The target was a bacterial DinB-like domain-containing protein.

Target sequence: MDRDRQLLRHFLAAIAYRTQKAVRGAPQHYPAFSAGNRTRTPAEIVRHMASLMGYVTTHFLGGSYPVKPDPLPTFAAEVARFHEMLQRVGDLLSAGTPLRDITTEQLLQGPFADTMTHVGQLAMLRRLADSPVAPENFIYADIRADRLNAEQPPPARPDKDWPEAPE

Starting minibinder sequence: QTAIEAVEAYLDSDRAFIKEMLGDDGADEADEIFRGIVSSRIARIEASEPEDDDDYDEKQDLIDFIRERYLQ

The two are predicted to dock like this:
């Protein structure tokens, strides 16, 4: 696998890790929590993230993927669909599947960056829903390119003594 | 055989997904792409460090299953 695809797959692994950090341990009211002002709920954000990965697959395979995938019965199912789509994109990258019309830079700047932005929204919504996730210096996280599923480890270096950590 | 069942479920689903995205006119291309994904997955399992002899044997059983099921 070439260097660009190695970095892209590792970035997907960072997305997988940070998604699980944001959503695990969430209270029952989190998936439908509304911050108002026509913002997406966490469930809608995860569904959109799955759509972004589906859009990525169209650049490898052609065809189409829904802009608004059908809602699933549970938040756990929405999160599982997202990780399944992450694995599909990761497999296409690792297999050397050619991109049809775009570059690896366009994948990074577009749907990959968009997805990470949404992971940040999931984390912010945890605090707004009164169930904050602790900060972490992700340079030290145990992020592995071969682990795109929902089984992500806890922080390797928790920032318990970080002076700017919110209470 | 929980690992075998999980990988079979995933790969069957991924094969169907690729066929759906490429359509009937792309069936040969879909098969080629899917075989590439299967080969890449075997290579990653082979490159992983086994934890012990049981893990080594389990990985070999998984690779054998994947080859027989998808690459024959």
């Amino acid at each position: 696998m070439d260097r660009d695809r190695q970095l892209l797959r590792h970035f997907l692994a960072a997305i997988a890790y940070r998604t699980q950090k944001a959503v695990r341990g969430a209270p029952q009211h989190y998936p439908a929590f509304s911050a108002g002002n026509r913002t997406r709920t966490p469930a809608e954000i995860v569904r959109h993230m799955a759509s972004l990965m589906g859009y990525v697959t169209t650049h490898f395979l052609g065809g189409s993927y829904p802009v608004k995938p059908d809602p699933l019965p549970t938040f756990a199912a929405e999160v599982a669909r997202f990780h399944e789509m992450l694995q599909r994109v990761g497999d296409l990258l690792s297999a050397g599947t050619p991109l049809r019309d775009i570059t690896t830079e366009q994948l990074l700047q577009g749907p990959f960056a968009d997805t990470m932005t949404h992971v940040g929204q999931l984390a912010m919504l945890r605090r707004l829903a009164d169930s904050p996730v602790a900060p972490e210096n992700f340079i030290y996280a145990d992020i592995r390119a071969d682990r795109l599923n929902a089984e992500q480890p806890p922080p390797a270096r928790p920032d318990k003594d970080w002076p700017e950590a919110p209470e | 055989q929980t690992a075998i069942e999980a990988v079979e479920a995933y790969l069957d689903s991924d094969r169907a997904f690729i066929k759906e995205m490429l359509g009937d006119d792309g069936a040969d291309e879909a098969d080629e792409i899917f075989r590439g994904i299967v080969s890449s997955r075997i290579a990653r399992i082979e490159a992983s460090e086994p934890e012990d002899d049981d893990d080594y044997d389990e990985k070999q059983d998984l690779i054998d299953f994947i080859r027989e099921r998808y690459l024959q």

All structures and binding effects described here, however plausible, were computed rather than measured.

## Candidate 1

Predicted affinity after Met21→Gln turned out far lower than for the starting sequence, which remained the working design. On the binder's first helix, Met21 had rested against target Thr58, Leu61 and Ser64. With the polar glutamine, no reliable bound arrangement emerged, suggesting that this design depended on nonpolar packing there.

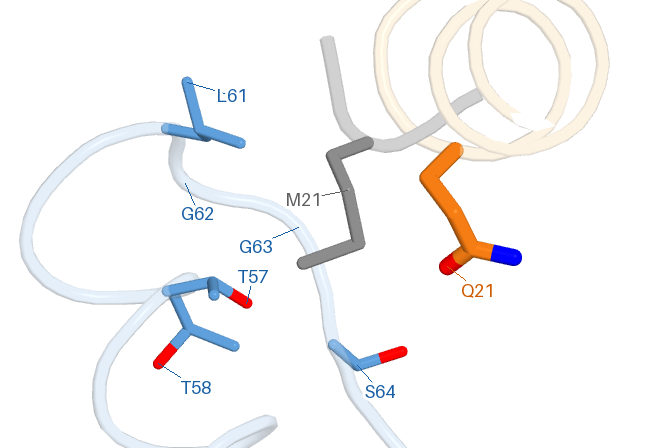
Met21→Gln is overlaid on the earlier pose, with the old side chain gray, the new one orange and target residues, including Thr58, Leu61 and Ser64, blue. Each close-up shows one of several predicted models, with close polar atoms joined by dashes; the text counts only contacts that most of the models share.

## Candidate 2

If tested, Phe17→Met was expected to fall far behind the working design. The first-helix ring had spanned target Thr57, Leu61, Tyr65, Met85 and Arg88, whereas methionine kept only Arg88. A flexible chain apparently could not replace the broad aromatic face.

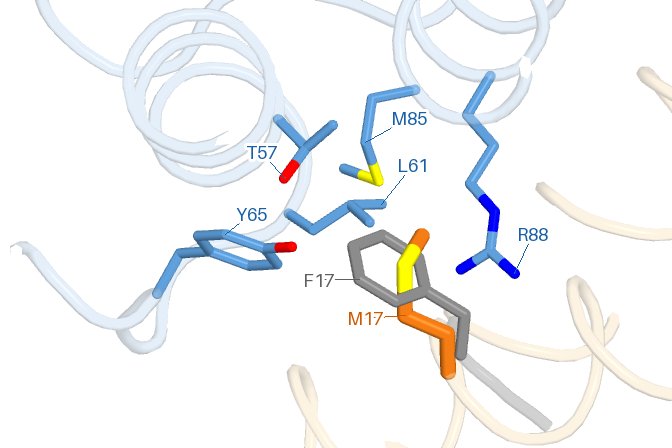
Phe17→Met is shown with target Thr57, Leu61, Tyr65, Met85 and Arg88.

## Candidate 3

Modeled next was Arg44→Leu, which appeared to leave binding about the same. On the second helix, arginine had formed a salt bridge with target Asp91 while lying near the like-charged target Arg9. Leucine only grazed target Arg9 and Ser94, so lost attraction and relieved repulsion may have canceled.

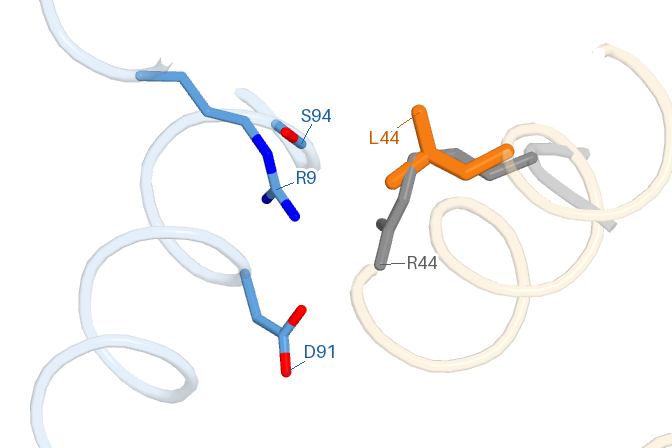
Arg44→Leu is shown with target Arg9, Asp91 and Ser94.

## Candidate 4

With Ser13→Glu, predicted affinity was roughly maintained. This first-helix swap gave up a hydrogen bond to target Arg88 and put a negative charge near target Glu84. New packing between binder Tyr10 and target Arg88 may have compensated.

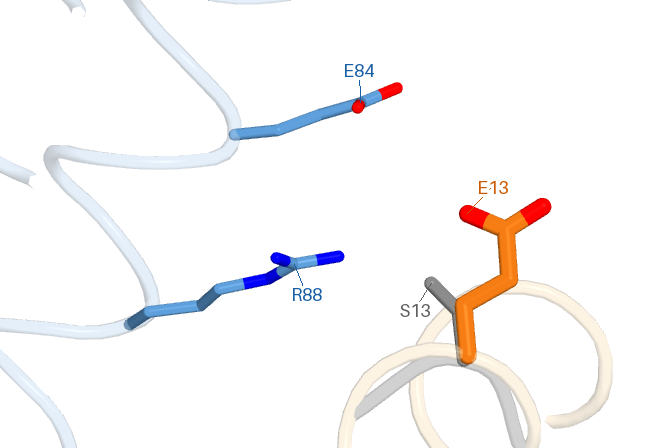
Ser13→Glu appears beside target Glu84 and Arg88.

## Candidate 5

Leu22→Trp, in the binding region of the first helix, strongly disfavored predicted binding. Leucine had leaned on target Leu61; tryptophan hydrogen-bonded to that residue's backbone and reached target Gly62 and Gly63. However, binder Tyr10 lost its contacts with target Gln87 and Asp91, suggesting that the large ring displaced the binder.

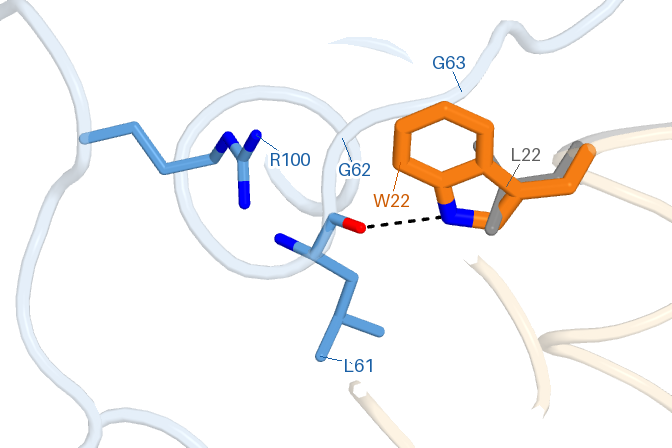
Leu22→Trp appears near target Leu61, Gly62 and Gly63, with the old binder overlaid on the new pose.

## Candidate 6

Computed affinity following Ile45→Leu was essentially unchanged. Neither side chain made lasting contact with the target from this second-helix position.

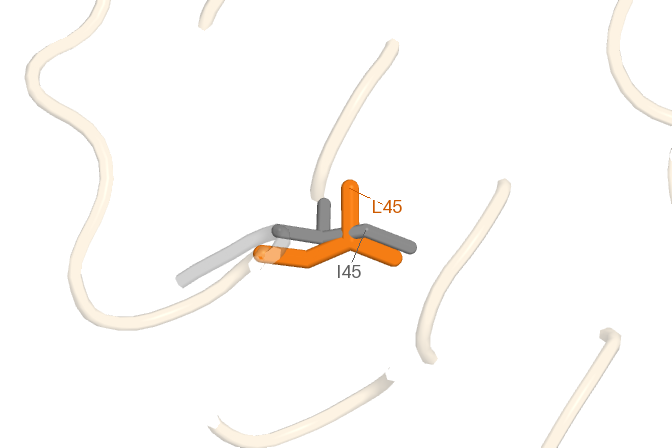
Ile45→Leu is shown with no target residue close enough to draw.

## Candidate 7

In a test, Met21→Arg was predicted to trail the working design badly. Methionine's fit against target Thr58, Leu61 and Ser64 gave way to a complex that could not be placed with confidence. A charged group was probably hard to accommodate beside the target's leucine.

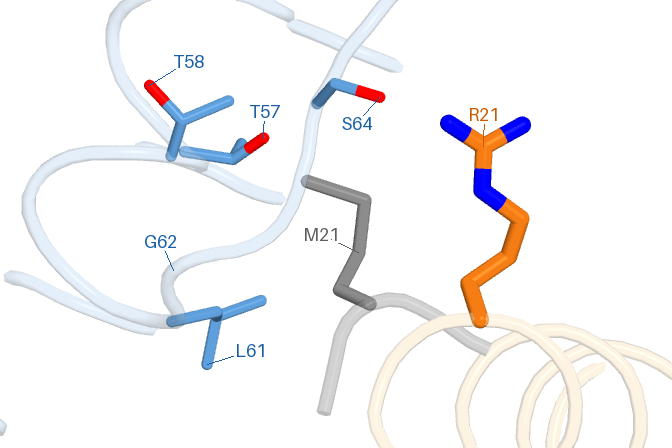
Met21→Arg is overlaid on the earlier pose near target Thr58, Leu61 and Ser64.

## Candidate 8

When modeled, Asp14→Trp appeared to impair binding severely. The first-helix aspartate had formed a salt bridge with target Arg88, close to the like-charged target Asp91. Tryptophan contacted both, along with target Leu92, but binder Tyr10, Ile18 and Ile33 lost packing against target Gln87, Leu61 and Thr97, respectively. Its bulk seemed to unsettle the wider interface.

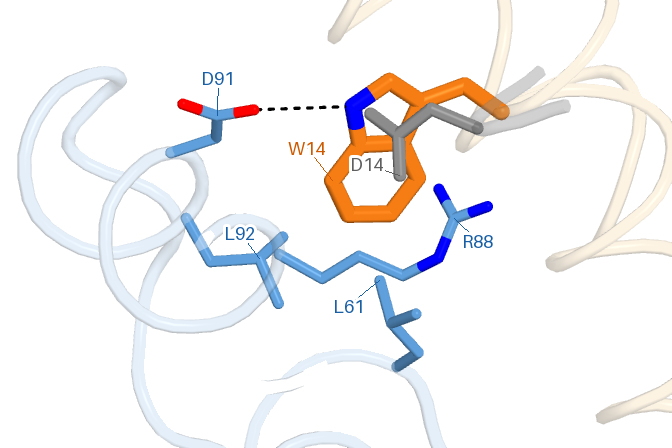
Asp14→Trp is shown with target Leu61, Arg88, Asp91 and Leu92.

## Candidate 9

With Arg44→Tyr, predicted affinity worsened. Tyrosine traded the salt bridge to target Asp91 for contact with target Asp146, and binder Ser40 parted from target Ala95. Since leucine had lost the same bridge harmlessly, the ring's fit was the likelier problem.

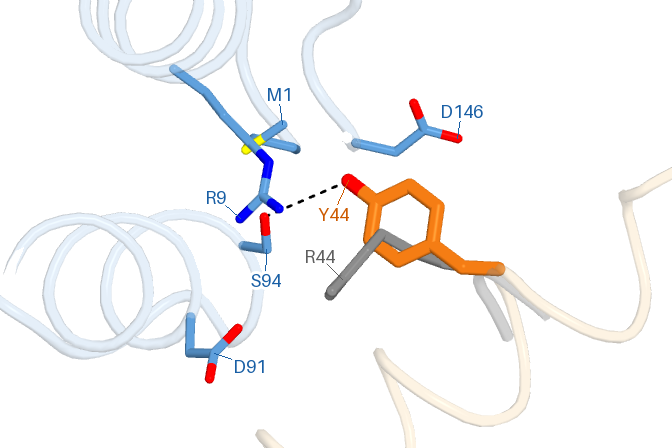
Arg44→Tyr appears with target Arg9, Asp91 and Asp146.

## Candidate 10

Leu22→Met, within the binding region, favored predicted binding and entered the working design. Like leucine, methionine lay against target Leu61, while binder Tyr10 gained packing against target Arg88. That gain had also occurred in candidates that did not improve, so the contacts left the result partly unexplained. An unbranched chain may have settled more easily than leucine or tryptophan.

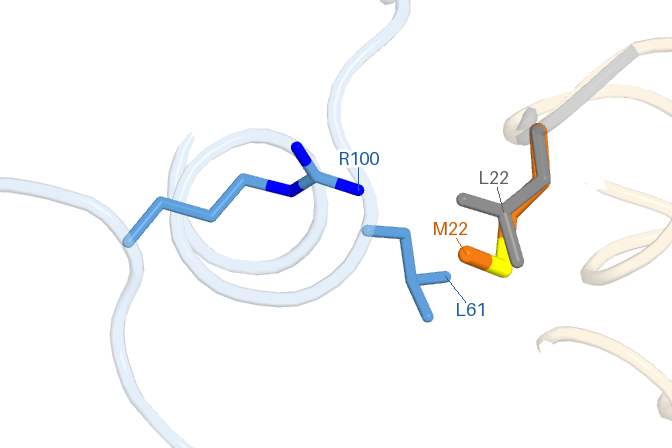
Leu22→Met is shown with target Leu61 and Arg100.

## Candidate 11

Predicted affinity following Met21→Gln, now alongside binder Met22, turned out about unchanged, and Met21 was retained. Methionine had touched target Thr57, Thr58, Leu61 and Ser64; glutamine kept Leu61 and hydrogen-bonded to the target backbone at Gly62 and Ser64. The same swap had been very costly beside binder Leu22, so its effect depended on its neighbor.

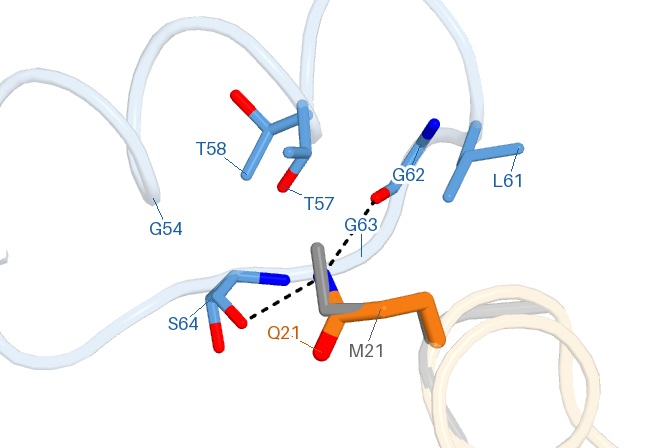
Met21→Gln appears with target Thr57, Thr58, Leu61, Gly62 and Ser64.

## Candidate 12

If tested, Glu8→Arg was expected to come out about level with the working design. Neither residue steadily engaged the target from this first-helix site, which probably explained why reversing the charge mattered little.

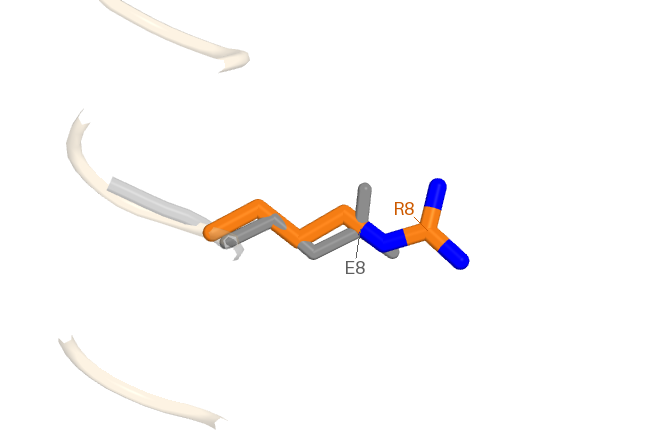
Glu8→Arg is shown with no target residue in drawing range.

## Candidate 13

The swap modeled here, Ile18→Pro, appeared to weaken binding greatly. Isoleucine had pressed against target Leu61, but the variant had no dependable binding position. Proline lacks the backbone amide hydrogen used in helical bonding and likely distorted the first helix.

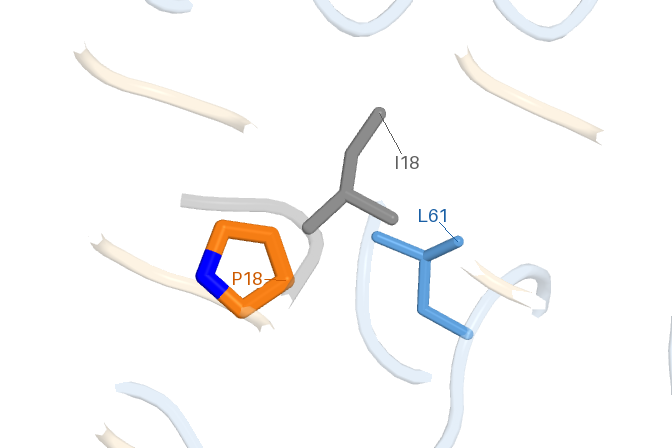
Ile18→Pro is overlaid on the earlier pose beside target Leu61.

## Candidate 14

With Phe17→Trp, computed affinity declined. Tryptophan kept target Thr57, Leu61 and Arg88 but lost Tyr65 and Met85, and binder Met21 withdrew from target Thr57 and Ser64. Together with the methionine result, this suggested a site matched to phenylalanine's shape.

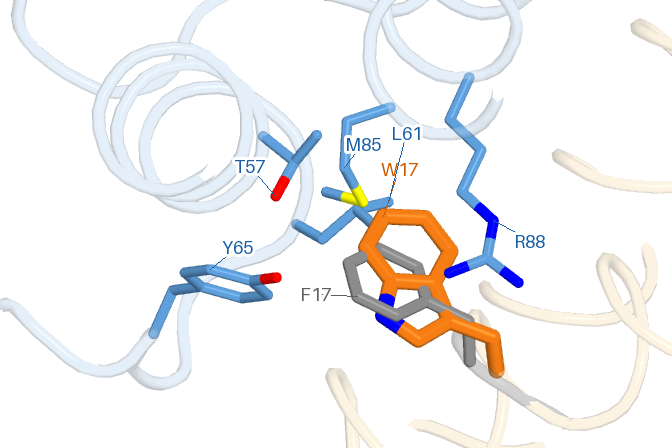
Phe17→Trp is shown with target Thr57, Leu61, Tyr65, Met85 and Arg88.

## Candidate 15

Ser13→Trp, on the binding face, heavily disfavored predicted binding. Serine's hydrogen bond to target Arg88 was replaced by packing against target Glu84 and Arg88. Binder Tyr10 and Ile37 lost packing with target Arg88 and Leu92, respectively. Because glutamate had been tolerated, bulk seemed more to blame than the missing bond.

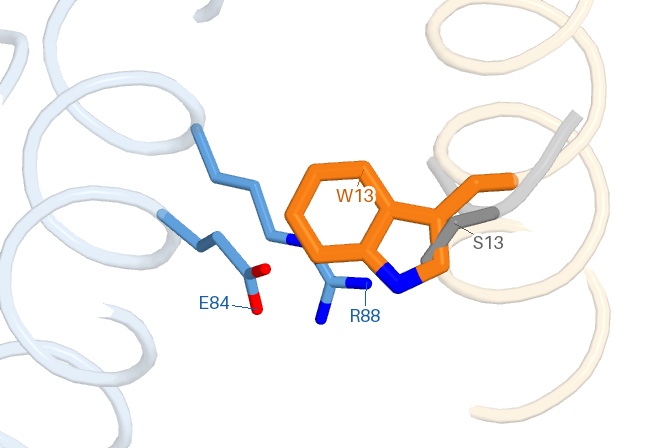
Ser13→Trp appears beside target Glu84 and Arg88.

## Candidate 16

Predicted affinity after Ile33→Ala turned out lower. From the second helix, isoleucine had reached target Leu61 and Thr97, whereas alanine scarcely brushed Leu61. The shorter side chain probably left a gap in the nonpolar packing.

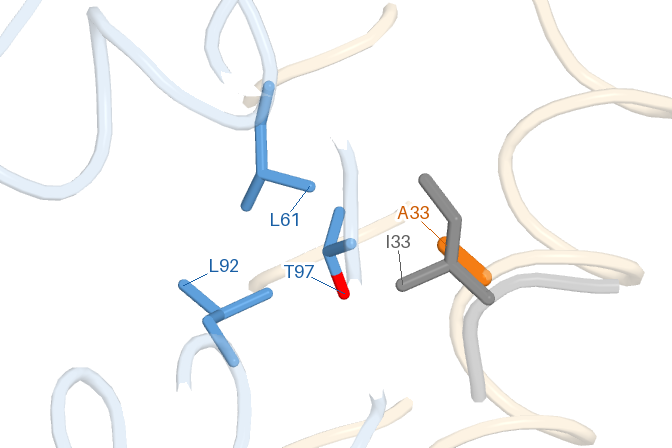
Ile33→Ala is shown with target Leu61, Leu92 and Thr97.

## Candidate 17

If tested, Asp14→Thr was expected to come out ahead of the working design, and it was carried forward. By this stage, aspartate lay near target Asp91 without its earlier salt bridge. Threonine hydrogen-bonded to and packed against target Arg88, while binder Tyr10 and Ser13 gained contacts. Removing the charge repulsion likely helped, provided the replacement was compact, unlike tryptophan.

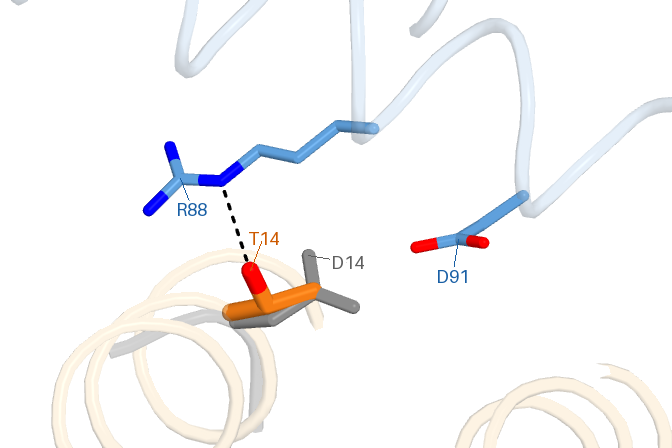
Asp14→Thr appears with target Arg88 and Asp91.

## Candidate 18

As modeled, Lys19→Arg appeared to leave binding essentially unaffected and was not kept. The swap preserved a positive charge on the first helix, where neither residue held a steady target contact.

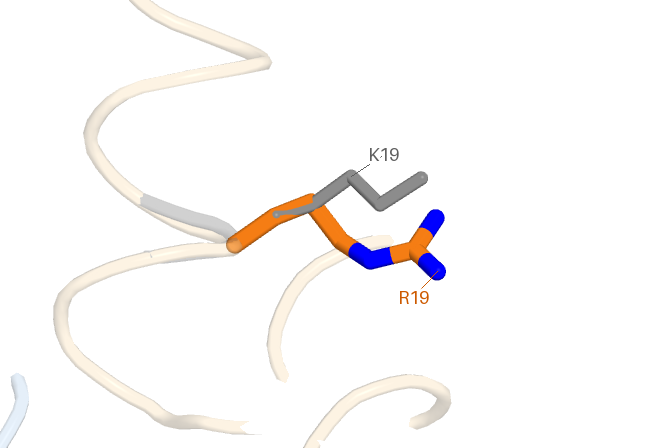
Lys19→Arg is shown with no target residue near enough to draw.

## The resulting design

The best design carried Asp14→Thr + Leu22→Met. It was predicted to bind far better than the starting sequence, with a confidently modeled interface.

Final sequence: QTAIEAVEAYLDSTRAFIKEMMGDDGADEADEIFRGIVSSRIARIEASEPEDDDDYDEKQDLIDFIRERYLQ

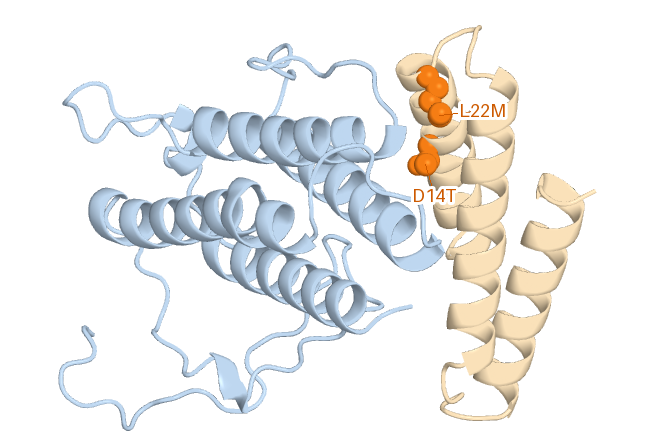
The final complex is shown with the target pale blue, the binder pale orange and the changed side chains, Thr14 and Met22, as orange spheres.

The predictions favored a nonpolar cluster around target Leu61: phenylalanine at binder position 17, isoleucine at 18 and 33, and methionine at 21 and 22. Glutamine was acceptable at 21 only alongside Met22. Around target Arg88 and Asp91, they favored a compact, neutral hydrogen-bonding residue at binder position 14, with serine sufficient at 13. Binder Tyr10, Ile37, Ser40 and Arg41 supplied further packing, hydrogen bonds and a salt bridge, although they were never varied; the bridge from binder Arg44 appeared dispensable.

The predictions disfavored tryptophan at binder positions 13, 14, 17 and 22, even where it added local contacts, as well as methionine at 17, proline at 18, arginine at 21, alanine at 33 and tyrosine at 44. Swaps away from the interface, at 8, 19 and 45, made little predicted difference.